# Fitting an antibody Fv to a MoaD/ThiS family protein

The site on this MoaD/ThiS family protein is chemically uneven. Its strands mix greasy side chains with charged ones, and its tail ends in glycines, which have no side chains to grip. How can an antibody complement such a surface? All structures and binding effects here come from computer prediction, and none from laboratory measurement.

Target sequence: MATQIVMDHSGDMRHHFDPTDAHASAEARRRFETLIAAGFTAAVRMRPGDVRRLTAFDPHADETVFFPRLVGG

Starting Fv: VH: EVQLVESGGGLVQPGGSLRLSCAASGFTFSSYFMNWVRQAPGKGLEWVANIMRDNDYTYYVDSVRGRFTISRDNAKNSLYLQMNSLRAEDTAVYYCARGPVGKPPKNPDEGDYWGQGTLVTVSS VL: DIQMTQSPSTLSASVGDRVTITCRASQSISSYLAWYQQKPRKAPKLLIYKASTLESGVPSRFSGSGSGTEFTLTISSLQPDDFATYYCQQGNNLPYTFGGGTKVEIK

Folding the sequences together gives this model.
């Protein structure tokens, strides 16, 4: 199982999916692209505190974290 | 009154380590994402790292990745920056900053707040 | 990383002048841009966020405009208290990069 974690101002949202399932992977890719377009910064989490930035969906990533925009003010 | 107070700066040799602390008061610390920003003497501002609401979700500028660790203790209202393998280019005033990212929805205390900074000097 | 190019690097002006500072992003940052004022040996102070919204307590002579890749901070009538260095910061994507700064000197 793989996970996409969306960090939001009101809380975190987790999306678990089977990366070997073609439909689930396609949905995860679409979510990735939607979140990037909305200004989130994506990173693959290797370990707690050890992340690597992603600019494109990685179908082999076990855990992808989406950091929100800085709103300001 | 929101306050952020940095401490732990000082003089250290290249390759050495320092731990910076930031004491927070006047707001619900655990609800906010926190940042470290630095400024080399006579230079501009550089964002260094952020941390979400817990220690599992952090992000670093490339120049410090693998050497610096941001962490927080929500019970103590404290933010930390562990700096290892220090280099001369890490010499700067380090600011603790509360970012607006990660605050509860509709929180009326929306301001962006900075401490007064703590100086780190890395020199032979 | 998104590069923020700020111009001019130094600006000399007289009290009462209209001052304009420009910040350009290497890619679209929508409206996620903040402006800060910093005086010597002080922490930066937020002036404007979301490109055009004044922070509480900031004088109305400060205004911000722009979206996408080009942004402007304007001081409509420069006052002695406005002698400082100004920075832009993009908040669209990590890392949240700053511009190089504009030092405003009173002539």

Binder residues are marked HC (heavy chain) or LC (light chain), and unmarked residues belong to the target. Numbering runs sequentially along each chain. Each mutant is made from and compared with the template, the best design so far.

## 1. HC F33R/Y59W/V101R

Problem: What comes of HC F33R/Y59W/V101R, which alters each heavy-chain CDR?

Solution: The mutant ranks lower. Neither it nor the starting design docks reliably in the prediction, so contacts cannot explain the difference.

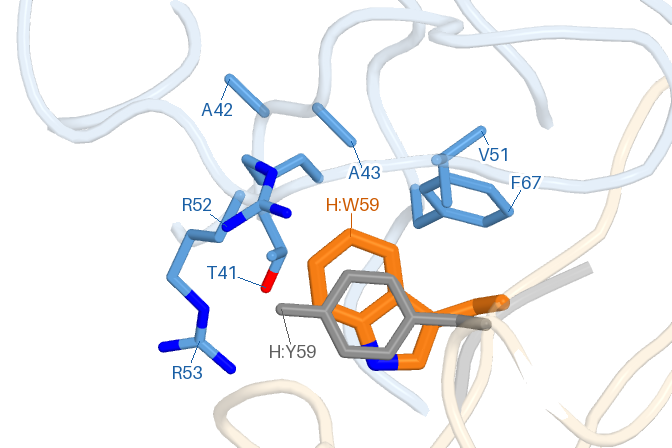
HC Y59W near target V51, R52, R53 and F67, with the old side chain gray, the new one orange and target residues blue. In every panel, a dashed line is a polar contact in that particular model; the text counts only contacts that most of the models share.

## 2. HC Y57V/P105I with LC L94Y

Problem: How does HC Y57V/P105I fare together with LC L94Y?

Solution: It gives a predicted loss. The binding mode remains uncertain, and the effects in CDR-H2, H3 and L3 cannot be separated.

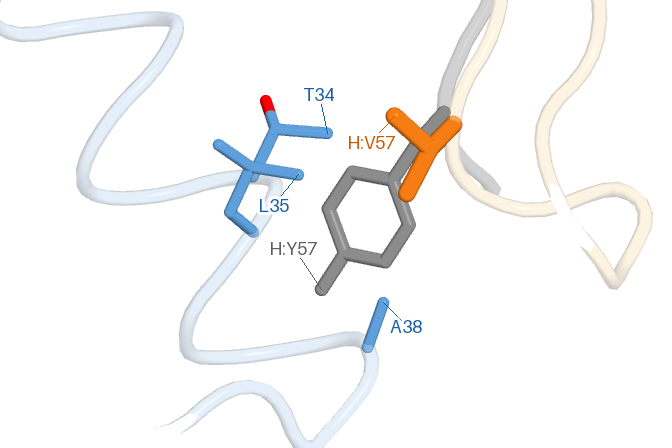
HC Y57V near target T34, L35 and A38, with the old binder overlaid on the new pose.

## 3. LC G91N

Problem: What happens when LC G91N adds a polar side chain to CDR-L3?

Solution: The design ranks lower, again without a dependable structure to show why.

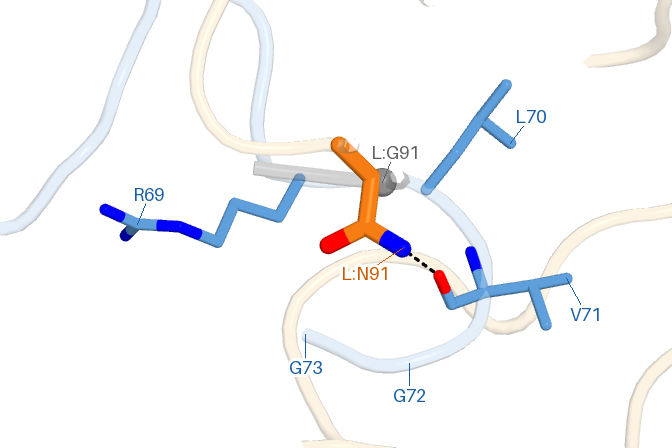
LC G91N beside target R69 through G73.

## 4. LC G91W

Problem: And what about a large aromatic there, LC G91W?

Solution: This too is a predicted loss, with uncertain docking. Since both replacements fall short, the position may need glycine's small size or backbone freedom.

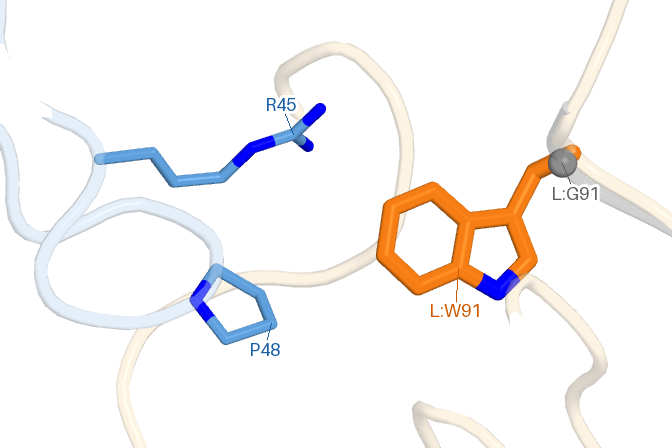
LC G91W near target R45 and P48, with the old binder overlaid on the new pose.

## 5. LC L94V

Problem: What does LC L94V, a shorter hydrophobic side chain in CDR-L3, do?

Solution: It ranks lower. The complex is still too uncertain to interpret, and the starting design remains the template.

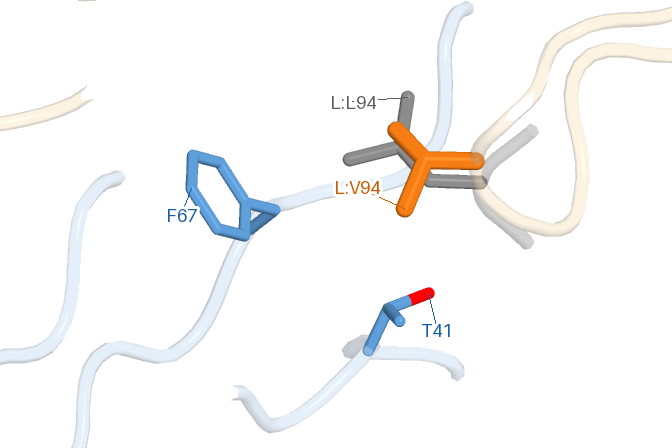
LC L94V near target T41 and F67.

## 6. HC G99F

Problem: What follows when HC G99F places a ring in CDR-H3?

Solution: A predicted gain follows, and this mutant becomes the template. The complex now has a credible arrangement, with the phenylalanine against L70. The ring plausibly anchors the target's tail by covering a leucine that glycine has no side chain to reach.

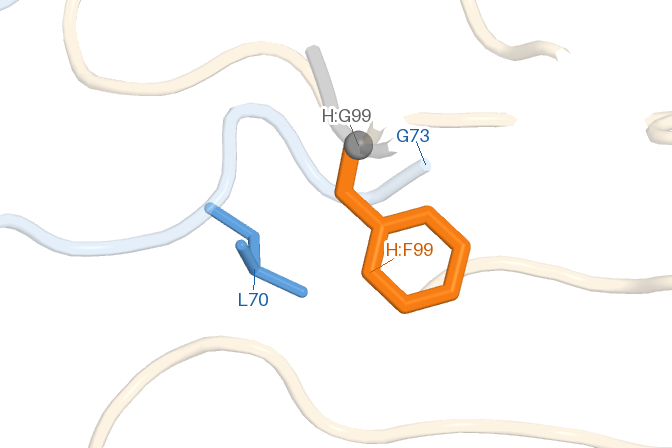
HC G99F with target L70 and G73.

## 7. HC Y57F

Problem: What is the effect of HC Y57F, which removes a hydroxyl from CDR-H2?

Solution: The ranking is essentially unchanged, so the template stays. Either ring lies against I5, M7, R45 and V65, but only tyrosine hydrogen-bonds to R14 and E63. Those bonds seem to add little, perhaps because water serves these charged groups equally well.

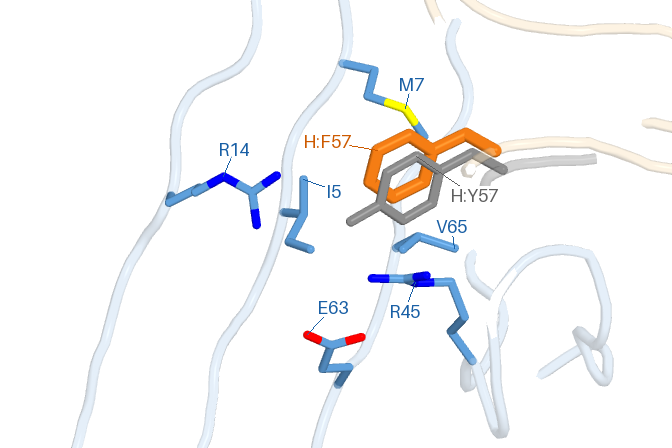
HC Y57F among target I5, M7, R14, R45, E63 and V65.

## 8. HC N50W with LC Y32D/L94Y

Problem: How does HC N50W combine with LC Y32D/L94Y?

Solution: The combination ranks lower. HC W50 reaches F67, which the asparagine does not steadily touch. In CDR-L1, LC D32 trades tyrosine's packing and hydrogen bond with R69 for a salt bridge. LC Y94 still meets T41 and F67 and adds packing with R53, but loses the backbone hydrogen bond to T41. New contacts evidently do not guarantee a gain, though no single mutation can be blamed.

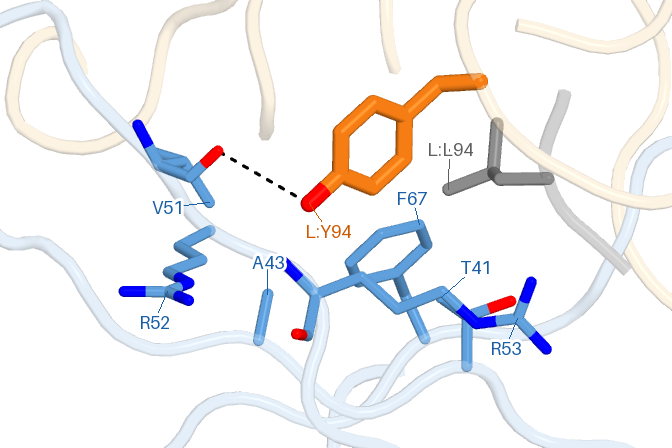
LC L94Y with target T41, V51, R53 and F67.

## 9. LC Y32F

Problem: How does LC Y32F compare with the template?

Solution: It ranks about level and is not kept. The ring still rests on R69 without the hydrogen bond, suggesting that the flat aromatic face matters more than the hydroxyl.

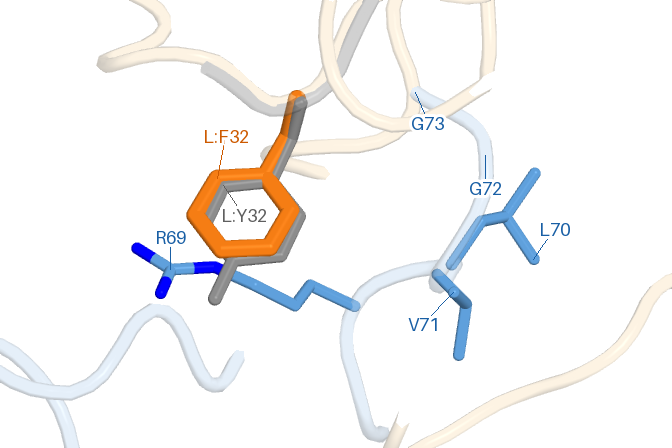
LC Y32F beside target R69 through G73.

## 10. HC P100V

Problem: What does replacing a CDR-H3 proline, HC P100V, bring?

Solution: It brings a predicted gain and a new template. Like proline, valine touches V71 and hydrogen-bonds to it backbone to backbone, but it extends both interactions to G72. HC P105 shifts from V71 to G73, HC D112 bonds to the G73 backbone, and LC Y32 reaches V71. Valine has the backbone NH that proline lacks and favors an extended chain, which may help the loop lie along the tail.

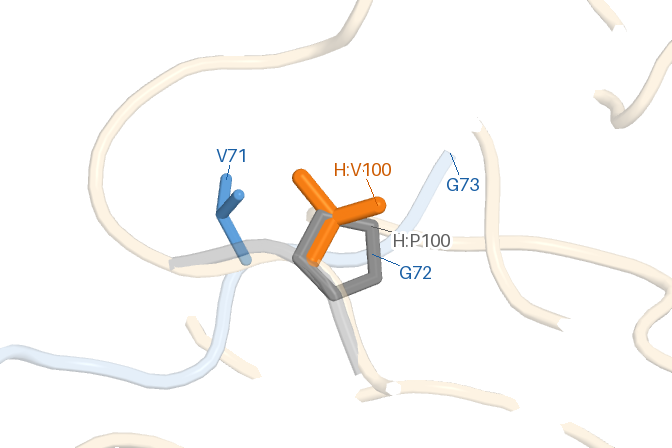
HC P100V with target V71, G72 and G73.

## 11. HC R53Y with LC Y49A/E55N

Problem: Where does HC R53Y with LC Y49A/E55N rank?

Solution: It ranks far lower. In CDR-H2, tyrosine still hydrogen-bonds to the target backbone around D8 and H9, but forfeits arginine's salt bridge with D12. The framework mutation LC Y49A keeps contact with G72 and gives up G73, while LC position 55 only grazes G73 either way. The lost charge pair and reduced tail cover are both plausible causes.

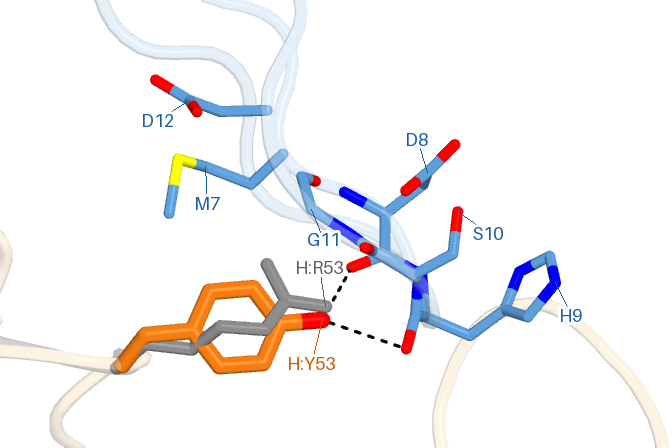
HC R53Y beside target M7 through D12.

## 12. LC Y32D

Problem: What does LC Y32D do on its own?

Solution: The result is a predicted loss. Aspartate forms a salt bridge with R69 and touches G73, but abandons V71. The tail's G72 moves from HC V100 to LC A34, and LC K50 ends up near the like-charged R69. Since phenylalanine is tolerated here, a ring appears to support the tail better than a charge does.

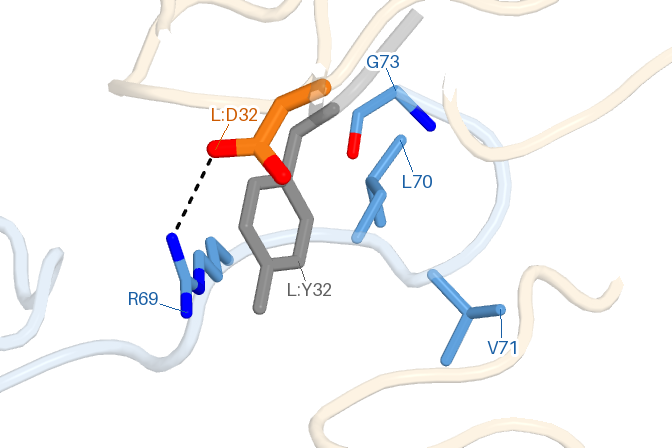
LC Y32D with target R69, L70, V71 and G73.

## 13. HC T58A with LC N93I/L94P

Problem: What results from HC T58A together with LC N93I/L94P?

Solution: The predicted gain is large, and all three mutations enter the template. Where threonine only brushes the target, HC A58 sits against G49 and forms a backbone hydrogen bond with V51. Nearby, HC N55 bonds to the G49 backbone. LC I93 exchanges a hydrogen bond to T41 for packing against R53. LC P94 keeps leucine's contact with T41 and F67 but loses its backbone hydrogen bonds.

Alanine may let CDR-H2 approach the target strand more closely, and proline may stiffen CDR-L3, but the credit belongs to the set.

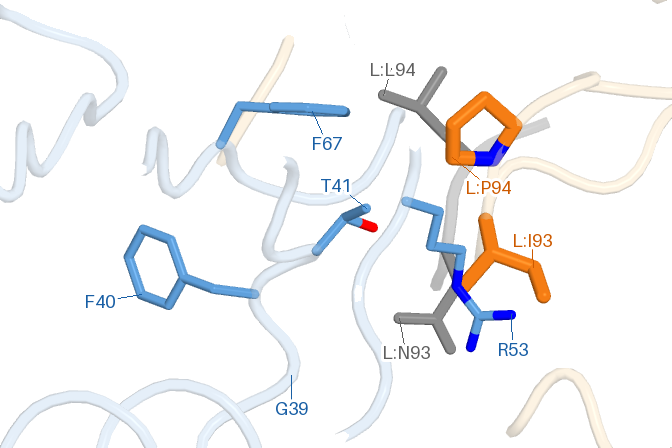
LC N93I/L94P with target T41, R53 and F67.

## 14. HC A58R/D112N with LC P94L

Problem: How does HC A58R/D112N perform alongside LC P94L?

Solution: It ranks much lower. HC R58 still touches G49 but loses the backbone bond to V51, and HC N112 in CDR-H3 loses the one to G73. LC L94 regains its bond to T41. Weakened backbone pairing at both strand and tail could account for the drop, although the mutations are not tested separately.

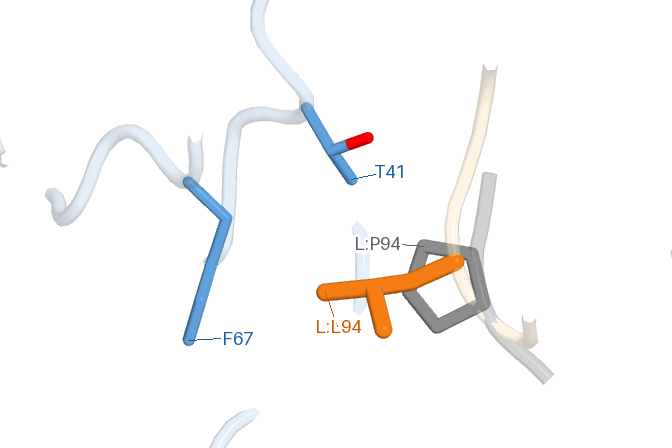
LC P94L with target T41 and F67.

## 15. HC V100Y/D109K with LC P94L

Problem: What if LC P94L accompanies HC V100Y/D109K instead?

Solution: A large predicted loss results. HC Y100 makes backbone bonds to the tail but lacks valine's packing with V71 and G72. HC position 109 has no lasting target contact with either charge. LC L94 still meets T41 and F67, while HC F33 slips from F67 to P68, as in the previous mutant. That both contain LC P94L hints that proline matters, without proving it.

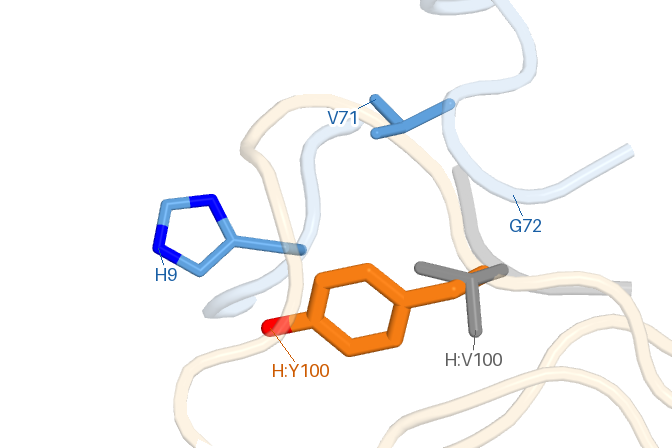
HC V100Y with target H9, V71 and G72.

## 16. HC Y59E

Problem: What does HC Y59E, an acid in CDR-H2, do?

Solution: It ranks lower. Tyrosine lies across V51, R52 and R53, whereas glutamate touches V51 and F67 and forms no salt bridge with either arginine. This stretch seems to favor tyrosine's broad face over a simple opposite charge.

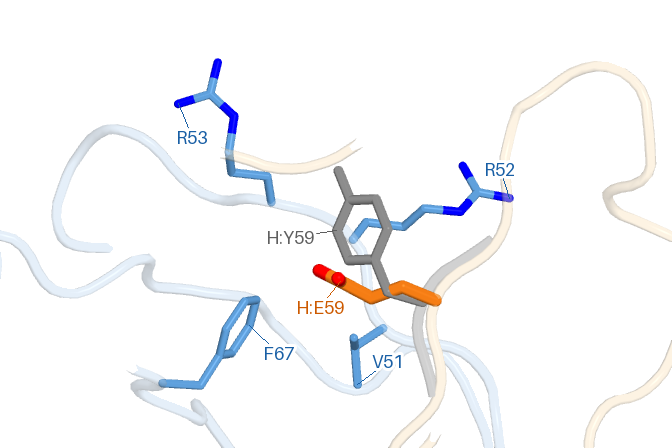
HC Y59E with target V51, R52, R53 and F67.

## 17. HC V101D

Problem: How does an acid fare in CDR-H3, as HC V101D?

Solution: It gives a predicted loss. Aspartate keeps valine's contact with P68 and adds L70, while HC P104 and HC P105 release the tail and other residues take up G73. Placing an unpaired charge against nonpolar side chains probably costs more than the new contacts return.

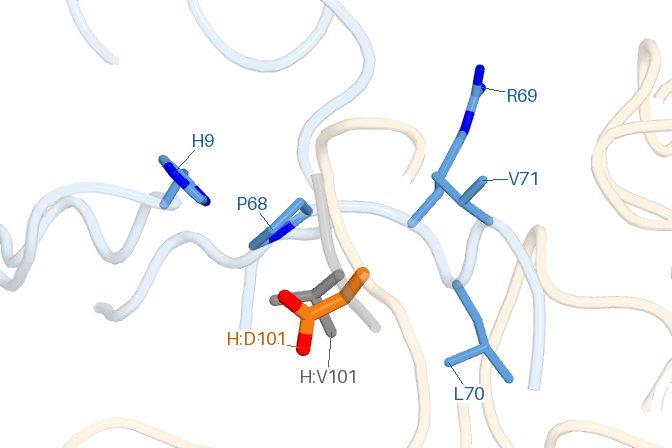
HC V101D with target H9 and P68 through V71.

## 18. LC Y49F

Problem: What is the effect of LC Y49F in the framework?

Solution: There is no clear predicted change, and the template stands. Both rings cover V71, G72 and G73, so the hydroxyl looks dispensable.

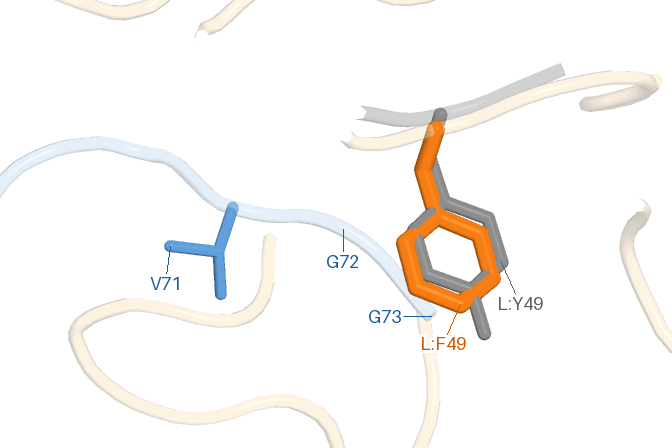
LC Y49F with target V71, G72 and G73.

## What this target wants from a binder

The best design is mutant 13, which carries HC T58A/G99F/P100V and LC N93I/L94P. It ranks far above the start, with a confidently predicted interface.

Final Fv: VH: EVQLVESGGGLVQPGGSLRLSCAASGFTFSSYFMNWVRQAPGKGLEWVANIMRDNDYAYYVDSVRGRFTISRDNAKNSLYLQMNSLRAEDTAVYYCARFVVGKPPKNPDEGDYWGQGTLVTVSS VL: DIQMTQSPSTLSASVGDRVTITCRASQSISSYLAWYQQKPRKAPKLLIYKASTLESGVPSRFSGSGSGTEFTLTISSLQPDDFATYYCQQGNIPPYTFGGGTKVEIK

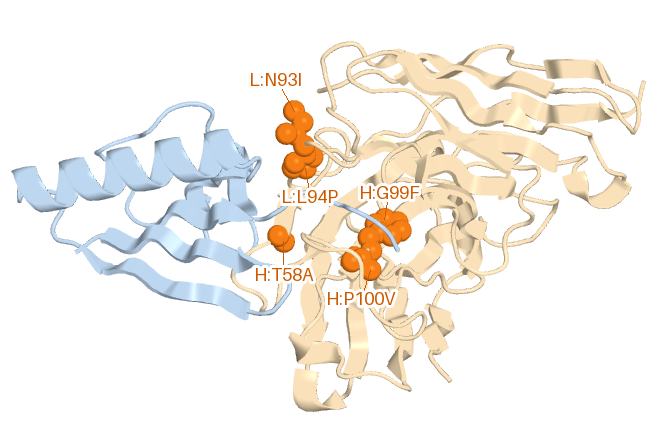
The whole final complex, with the target pale blue, the binder pale orange and side chains that differ from the start as orange spheres.

At the target's tail, the predictions favor nonpolar cover combined with backbone hydrogen bonds. HC F99 against L70 and HC V100 along V71 and G72 have the clearest support, since each gives a predicted gain alone. HC V101 rests on P68, and either tyrosine or phenylalanine serves at LC 32 and LC 49. LC G91, whose backbone bonds to L70, appears best left as glycine.

On the strands, they favor a ring at HC 57 over I5, M7 and V65, and tyrosine at HC 59 across V51 to R53. Small HC A58, hydrophobic LC I93 and rigid LC P94 are supported as a group. The final model also pairs HC R53 with D12, HC D56 with R45 and HC R65 with D50, though none of these salt bridges is tested alone.

The predictions disfavor acids at LC 32, HC 59 and HC 101, even with a target arginine close by. Bulky residues at HC 58 or HC 100 are suspect too, but only on the evidence of combined mutations.